Mutations in a minibinder against a Sphingomonas MarR family regulator

The starting design was a helical minibinder of 79 residues, modelled against a MarR family winged helix-turn-helix transcriptional regulator from Sphingomonas (possibly one domain of it). All structures and outcomes here were predicted computationally, and none was tested by experiment.

Target sequence: MLSIRRRRETVFPDLDVGDLAWNLLLDLYIHHGVERRVSITALCATAGAPTSTALRHVNALIDSGIFTREPDPLDRRRAFVRLAPQVIAALDQFLSDQFQRAQTTLRD

Starting design: PSERERRERRERFFREAAAAAEAGDVERLMRRLEGLSIEEMKDLYEAYVNYLVEKGMPELYADAALFYIPMRRLIRARQ

The two are predicted to dock like this:
């Protein structure tokens, strides 16, 4: 049995940076899994915070190299964001380790 | 499976994912997915992501990410 809330708390014990940054990371991660680009506007609209606050966090994550900005080839006024490749690799490994730990505890 | 069968499975998964998410019973959702082919799992994952984004439920994104892990491993084994 997988407790999704419990697994979140055990997977990222040192990631208490804030619910907003965490949600932004996961939003991009799940879209990466379906090979879909996310515009900055769409990401901010679903962040669960005021738009100016969400945009400030997105820009900080771009400036730190955690997010990568890409211009939209169809509309230069629009930009997409995605997780930097090294962040994807780190999340893949981290989540895989935590899933294996949870699966060992809940083994059929 | 035919295109019609894949669409029907996706619609059923979407309804079940919505019901499980509203009930907070993601373990039931995971059990239902374990017997599916890689193509079926990819289709279902995509429907799940679409559903969570449409409903604006970022608190469940971690669950989707953890579901993606076994799916990605199976997909890579197929390539």
């Amino acid at each position: 049995m997988l407790s999704i809330r419990r697994r979140r708390e055990t997977v990222f014990p040192d990631l208490d940076v804030g619910d907003l940054a965490w949600n932004l990371l996961l939003d991009l991660y799940i879209h990466h899994g379906v090979e879909r680009r996310v515009s900055i506007t769409a990401l901010c609209a679903t962040a669960g915070a005021p738009t100016s606050t969400a945009l400030r966090h997105v820009n900080a994550l771009i400036d730190s190299g955690i997010f990568t900005r890409e211009p939209d080839p169809l509309d230069r006024r629009r930009a997409f964001v995605r997780l930097a490749p090294q962040v994807i690799a780190a999340l893949d490994q981290f989540l895989s380790d935590q899933f294996q730990r949870a699966q060992t505890t809940l083994r059929d | 499976p035919s295109e019609r069968e894949r669409r029907e499975r996706r619609e059923r998964f979407f309804r079940e994912a919505a019901a499980a998410a509203e009930a907070g019973d993601v373990e039931r959702l995971m059990r239902r997915l374990e017997g599916l082919s890689i193509e079926e799992m990819k289709d279902l994952y995509e429907a799940y992501v679409n559903y969570l984004v449409e409903k604006g439920m970022p608190e469940l994104y971690a669950d989707a990410a953890l579901f993606y892990i076994p799916m990605r491993r199976l997909i890579r084994a197929r390539q």

The binder met the target through its helices 3 and 4. On helix 3, Y45, E46, V49 and N50 faced the target's I30, G33, V34 and R36, with E46 forming a salt bridge and N50 a hydrogen bond to R36. Helix 4 ran from P58, beside the target's N23, to R72, paired with the target's D92, crossing a largely hydrophobic surface on the way. Each step mutated the baseline, the best binder so far, and was compared with it.

Step 1. Y61E/R72E altered two residues of helix 4. Y61 had rested against the target's L26, D27 and I30, and R72 had formed the salt bridge to D92. The pair was predicted to impair binding severely and was discarded. The variant could not be placed reliably on the target. Each glutamate would have put a negative charge near a target aspartate, and E61 also gave up an aromatic surface, so either could have been responsible.

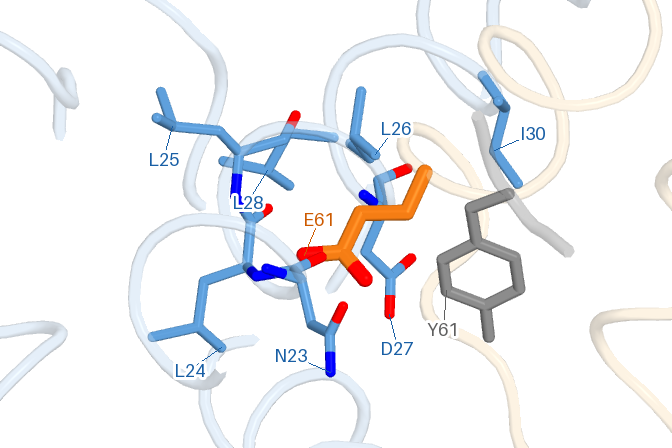
Y61E near the target's L26, D27 and I30, with the variant overlaid on the earlier pose (old side chain gray, new one orange, target residues blue). Only one of the repeated predictions is pictured each time, with dashes for its possible hydrogen bonds; the text follows the consensus of the predictions, so the two can differ.

Step 2. E27K/Y45H changed the binder's E27, on helix 2 and without a lasting target contact, and Y45, which hydrogen-bonded to the backbone of the target's I30 and covered G33 and V34. Binding was predicted to be impaired, so the baseline stood. The model found no dependable binding arrangement. A smaller, more polar histidine may have covered that patch poorly, although the charge reversal could also have contributed.

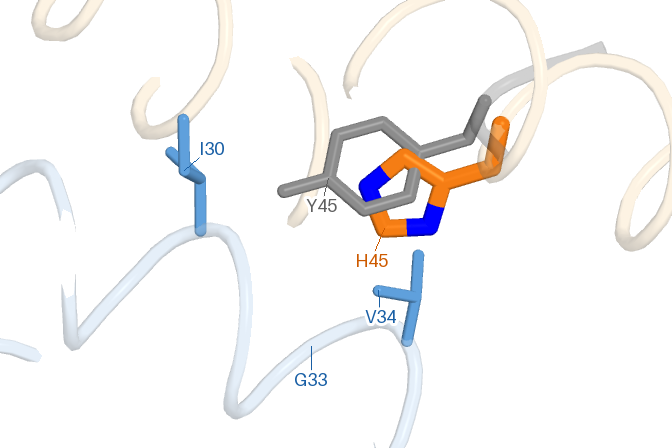
Y45H with the target's I30, G33 and V34.

Step 3. D63G/A64F replaced neighbors on helix 4, where D63 had no consistent target contact and A64 only grazed the target's I30. These mutations were predicted to impair binding greatly and were dropped. The position of the binder became uncertain. Glycine may have destabilized the helix, or phenylalanine may have been too bulky beside I30.

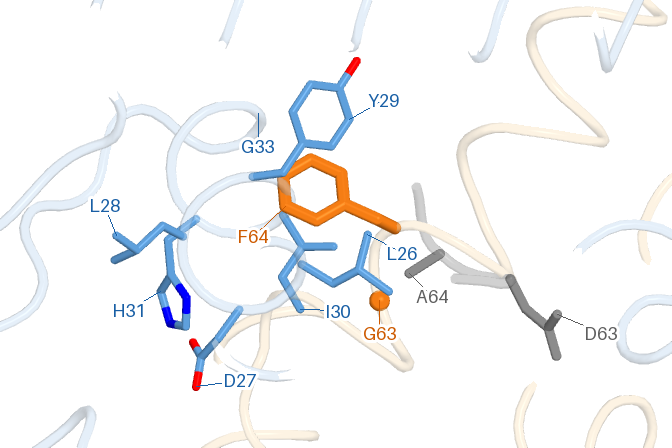
D63G/A64F overlaid on the earlier pose, near the target's Y29, I30 and H31.

Step 4. In M30F/V49A, the binder's M30 on helix 2 had made no regular contact with the target, while V49 had leaned on the target's I30. The variant was predicted to impair binding and was not kept. It yielded no trustworthy complex. Alanine probably left I30 less well covered, but an effect of phenylalanine on the binder's own packing could not be excluded.

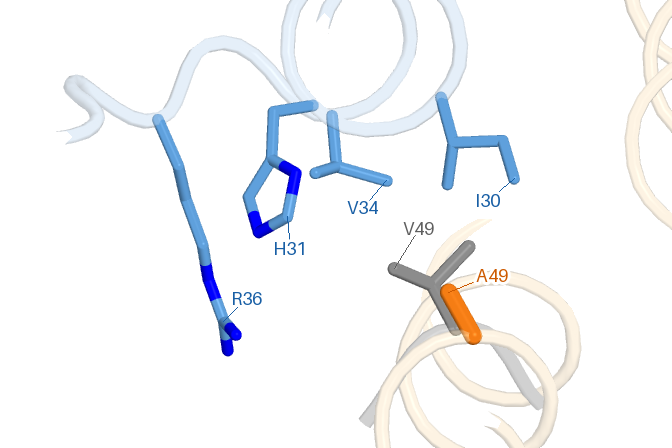
V49A with the target's I30, H31, V34 and R36.

Step 5. A65Q acted alone on a helix 4 alanine that sat against the target's Y29 and L95. This mutation was predicted to impair binding sharply, and alanine was retained. No convincing placement emerged. An alanine in contact with two large side chains implies a close approach of the helix, which probably left little room for a longer, polar glutamine.

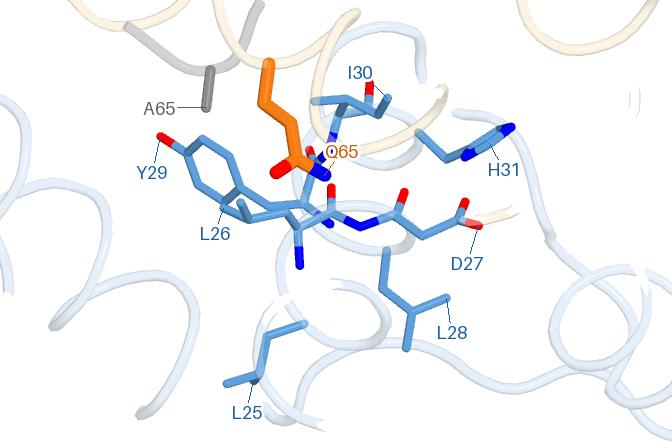
A65Q overlaid on the earlier pose, near the target's L26, Y29 and I30.

Step 6. F14R exchanged an aromatic residue for a charged one on helix 1, at a position with no persistent target contact. It was predicted to improve binding substantially and became the new baseline. R14 also stayed clear of the target, and elsewhere the binder's P58 lost its packing against the target's N23. The contacts did not explain the gain, which may have arisen indirectly through the binder's fold or overall charge.

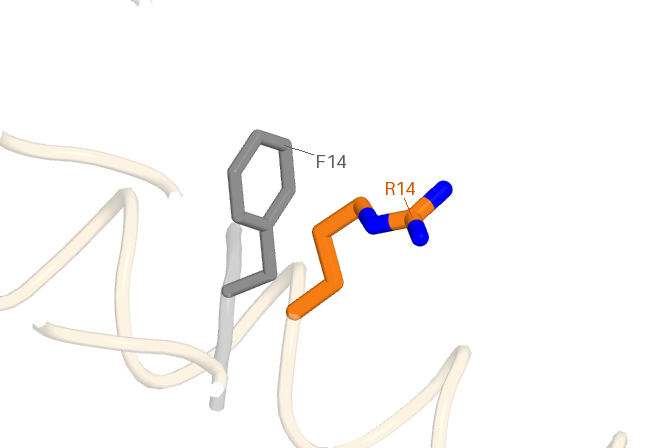
F14R, with no target residue near enough to be drawn.

Step 7. A65R changed the alanine lying against the target's Y29 and L95, now in the F14R background. The predicted effect was a large impairment of binding, and the mutation was rejected. The binder no longer had a well-defined place on the target. As with glutamine, a long side chain with a polar end seemed a poor match for this close hydrophobic contact.

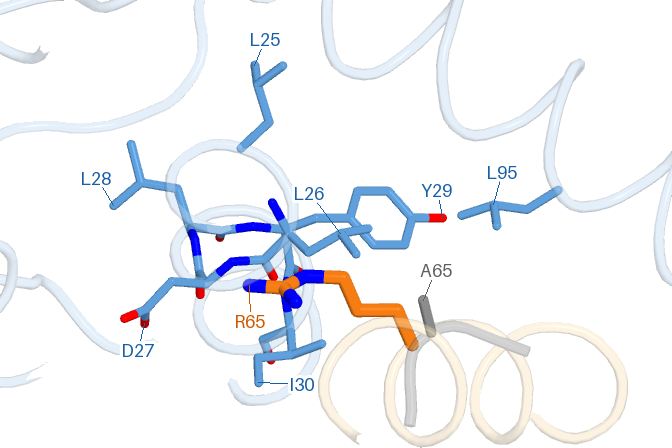
A65R overlaid on the earlier pose, near the target's L26, Y29, I30 and L95.

Step 8. V49W/R72Y introduced two aromatic residues. In the baseline, V49 touched the target's I30 and V34, and R72 lay against D92 and formed a salt bridge with it. Together the mutations were predicted to impair binding heavily, and neither was carried forward. The modelled complex was unreliable. Tryptophan may have crowded the valine's site, while tyrosine could not supply the charge pairing.

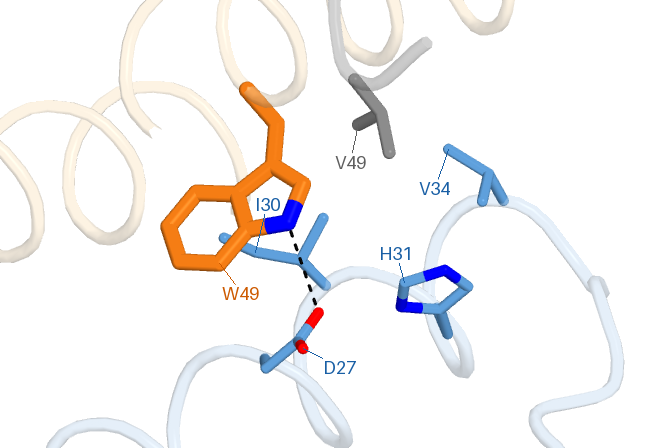
V49W with the target's D27, I30, H31 and V34.

Step 9. A65V/Y68N changed both binder residues that contacted the target's Y29. A65 had also touched L95, and Y68 had covered G33. Binding was predicted to be strongly impaired, leaving the baseline in place. No secure docking arrangement was found. Branched valine may have been too large for position 65, and asparagine would have removed the ring lying over the target's glycine, but the two effects were not separated.

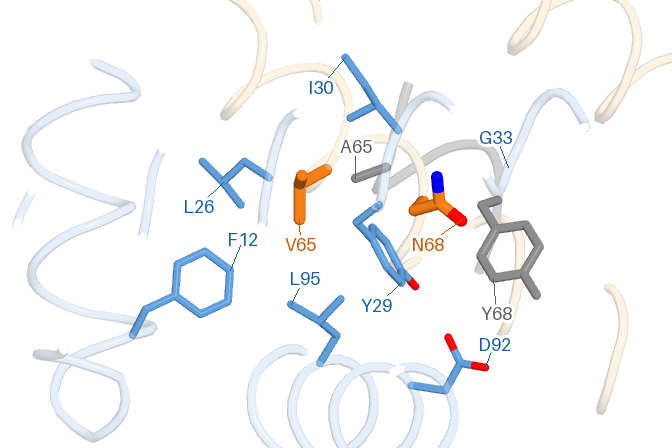
A65V/Y68N with the target's Y29, I30, G33 and L95.

Step 10. V49I/V53Q modified helix 3, where V49 met the target's I30 and V34 and V53 only brushed H31. The pair was predicted to leave binding essentially unchanged and was not adopted. I49 kept the contact with I30 but not V34, and Q53 lay against H31 and hydrogen-bonded to the target's D27. The binder's E46 and L66 also gained packing against the target's R36 and I4, respectively. These additions brought no net benefit, perhaps because a hydrogen bond at the edge of an interface competes with water.

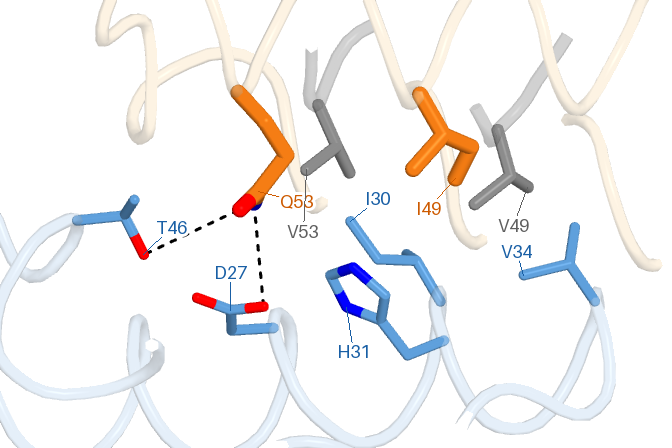
V49I/V53Q with the target's D27, I30, H31 and V34.

Step 11. Y61V shortened the tyrosine that spanned the target's L26, D27 and I30. On its own, it was predicted to impair binding drastically, so tyrosine stayed. The model could not settle on a position for the binder. Hydrophobic character alone was apparently insufficient, probably because valine lacked the reach and flat surface of the ring and is less favorable in a helix.

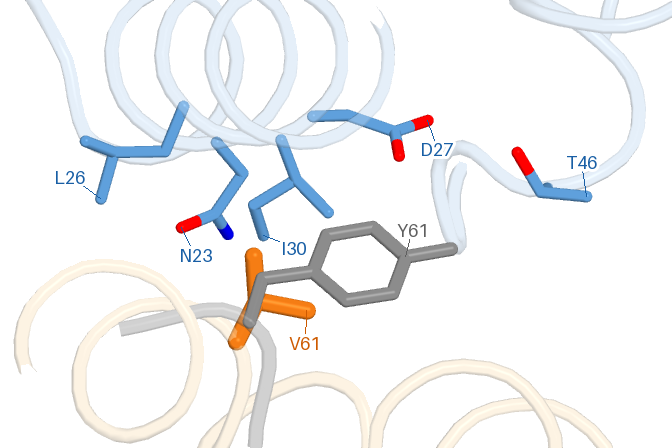
Y61V with the target's N23, L26, D27 and I30.

Step 12. Y45F/P58K removed the hydroxyl from Y45, which hydrogen-bonded to the backbone of the target's I30 and covered G33 and V34, and replaced P58, by then only lightly touching N23. The combination was predicted to improve binding, and both mutations entered the baseline. F45 lost the hydrogen bond but preserved the G33 and V34 contacts. K58 reached a target loop at A47 and hydrogen-bonded to the backbone of the adjacent T46. The ring at position 45 thus seemed to matter more than its hydroxyl, though neither mutation could be credited separately.

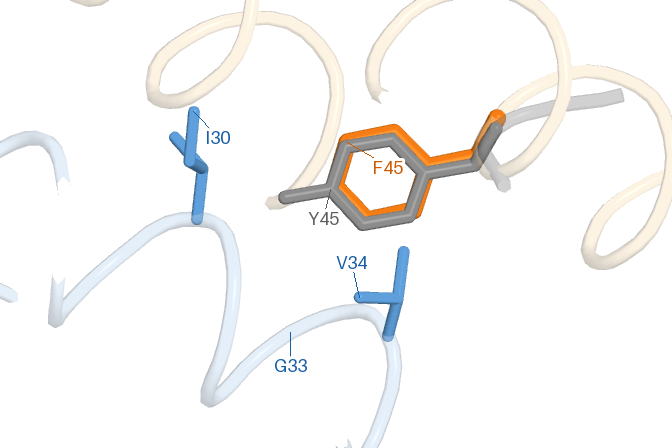
Y45F with the target's I30, G33 and V34.

Step 13. E27H/A64R changed two marginal positions, the binder's E27 just reaching the target's L106 and A64 grazing the target's I30. A large impairment of binding was predicted, and the variant was set aside. Its placement was too uncertain to interpret. As in step 3, a large residue at position 64 may have crowded I30, but both variants carried a second mutation.

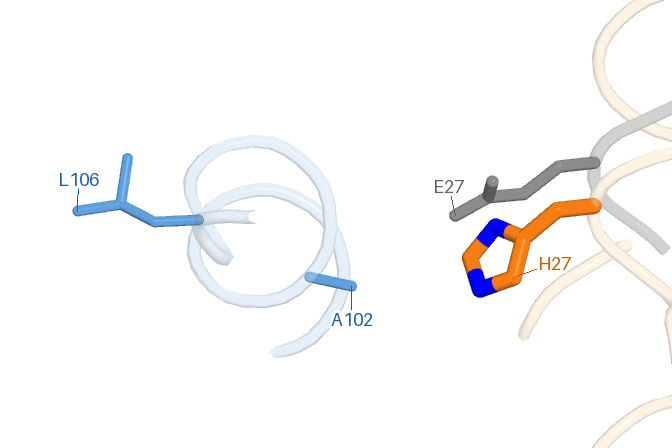
E27H with the target's A102 and L106.

Step 14. A62F/P70N altered helix 4 at A62, which contacted the target's I4, and P70, which contacted F99. This pair was predicted to improve binding and formed the next baseline. F62 extended into a pocket lined by the target's I4, W22, L26, F94, L95 and Q98, while N70 stayed against F99. Elsewhere, the binder's V53 settled against the target's H31, and R72 lost its packing on D92 but kept the salt bridge. Filling a mostly hydrophobic pocket was a plausible source of the gain, although removing a proline from within the helix may also have helped.

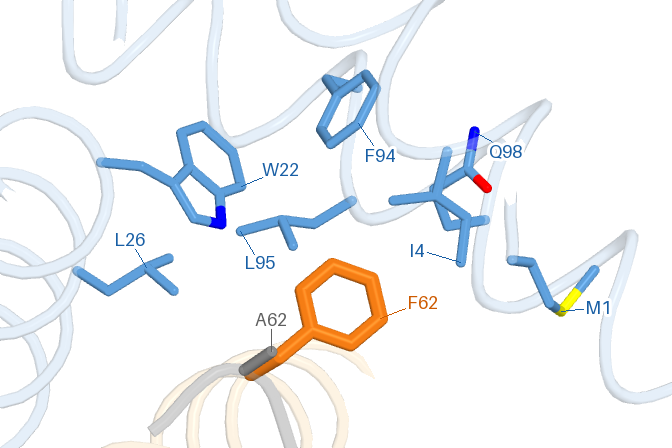
A62F with the target's I4, W22, L26, F94, L95 and Q98.

Step 15. V49K/Y61W replaced two residues that shared the target's I30, with V49 also touching V34 and Y61 also touching L26 and D27. The mutations were predicted to impair binding profoundly and were abandoned. No credible bound arrangement remained. Lysine would have brought a charge to a hydrophobic patch near the target's R36, and tryptophan may have exceeded the space that tyrosine occupied.

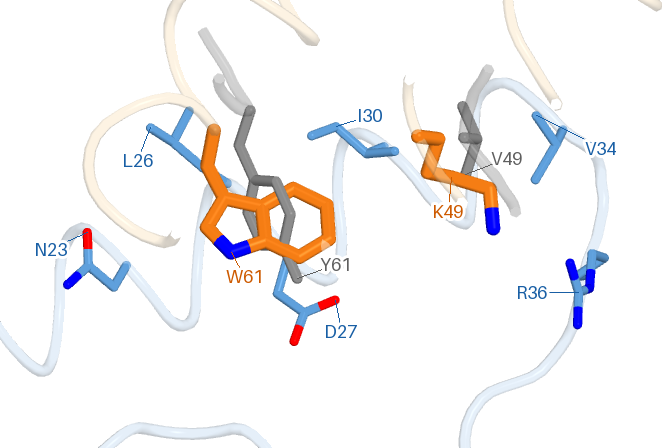
V49K/Y61W with the target's L26, D27, I30, V34 and R36.

Step 16. L66I substituted an isomer for the leucine resting on the target's L95 and F99. Predicted binding was about the same, and leucine was kept. I66 contacted the same target residues, suggesting that this site accepted either shape of a medium-sized aliphatic side chain.

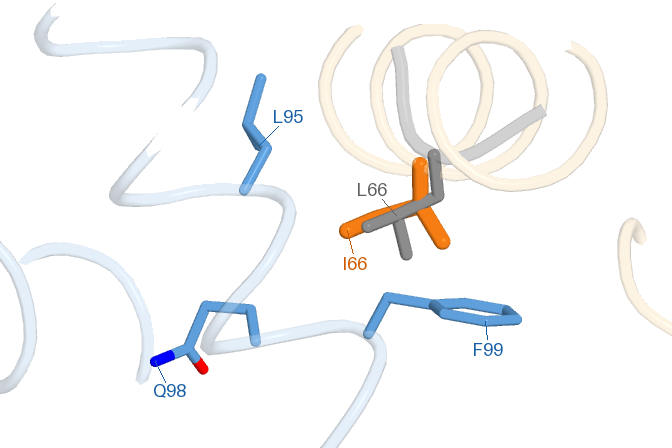
L66I with the target's L95, Q98 and F99.

Step 17. E27L/V49I changed the binder's E27, in faint contact with the target's L106, and V49, which lay against the target's I30 and V34. The pair was predicted neither to improve nor to impair binding appreciably, and the baseline was unchanged. L27 made fuller contact with L106, and I49 preserved the valine's contacts. Isoleucine again appeared to be tolerated, while the added contact at the periphery offered no evident advantage.

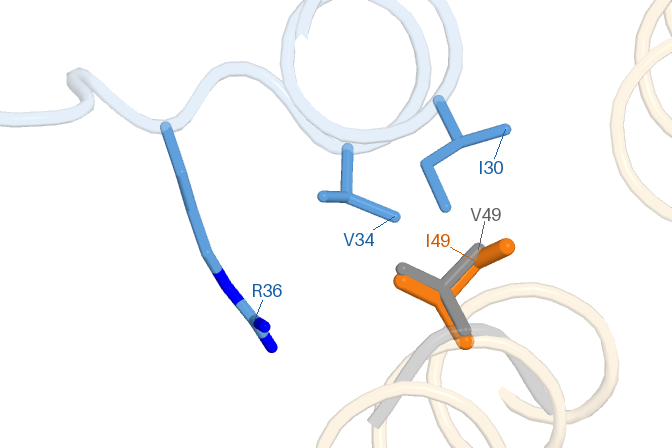
V49I with the target's I30, V34 and R36.

The best design overall came from step 14 and carried F14R/Y45F/P58K/A62F/P70N. It was predicted to improve binding greatly over the starting design, and its interface was modelled with confidence.

Final design: PSERERRERRERFRREAAAAAEAGDVERLMRRLEGLSIEEMKDLFEAYVNYLVEKGMKELYFDAALFYINMRRLIRARQ

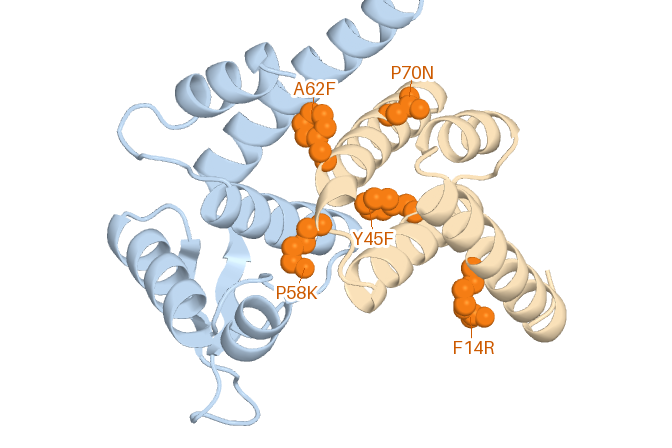
The final complex, with the target in pale blue, the binder in pale orange and the side chains that differ from the start as orange spheres.

For this target, the predictions favored a closely fitted, mostly hydrophobic face on binder helix 4. The clearest preferences were tyrosine at position 61, across the target's L26, D27 and I30, and alanine at 65, against Y29 and L95. Phenylalanine at 62, filling the pocket around the target's W22 and F94, was favored together with asparagine in place of proline at 70. Leucine or isoleucine served at 66, and Y68 and I69 completed this face. On helix 3, the predictions favored an aromatic ring at 45 over the target's G33 and V34, and valine or isoleucine at 49 against I30.

Polar contacts bordered this core: the binder's E46 and N50 with the target's R36, K58 with the T46 backbone, and R72 with D92. Their individual contributions were not isolated. Away from the interface, arginine was strongly preferred to phenylalanine at 14.

The predictions argued most directly against valine at 61 and long polar side chains at 65. With less certainty, because the mutations were paired, they also disfavored glutamate or tryptophan at 61, bulky residues at 64, alanine, tryptophan or lysine at 49, and loss of the ring at 68 or the positive charge at 72.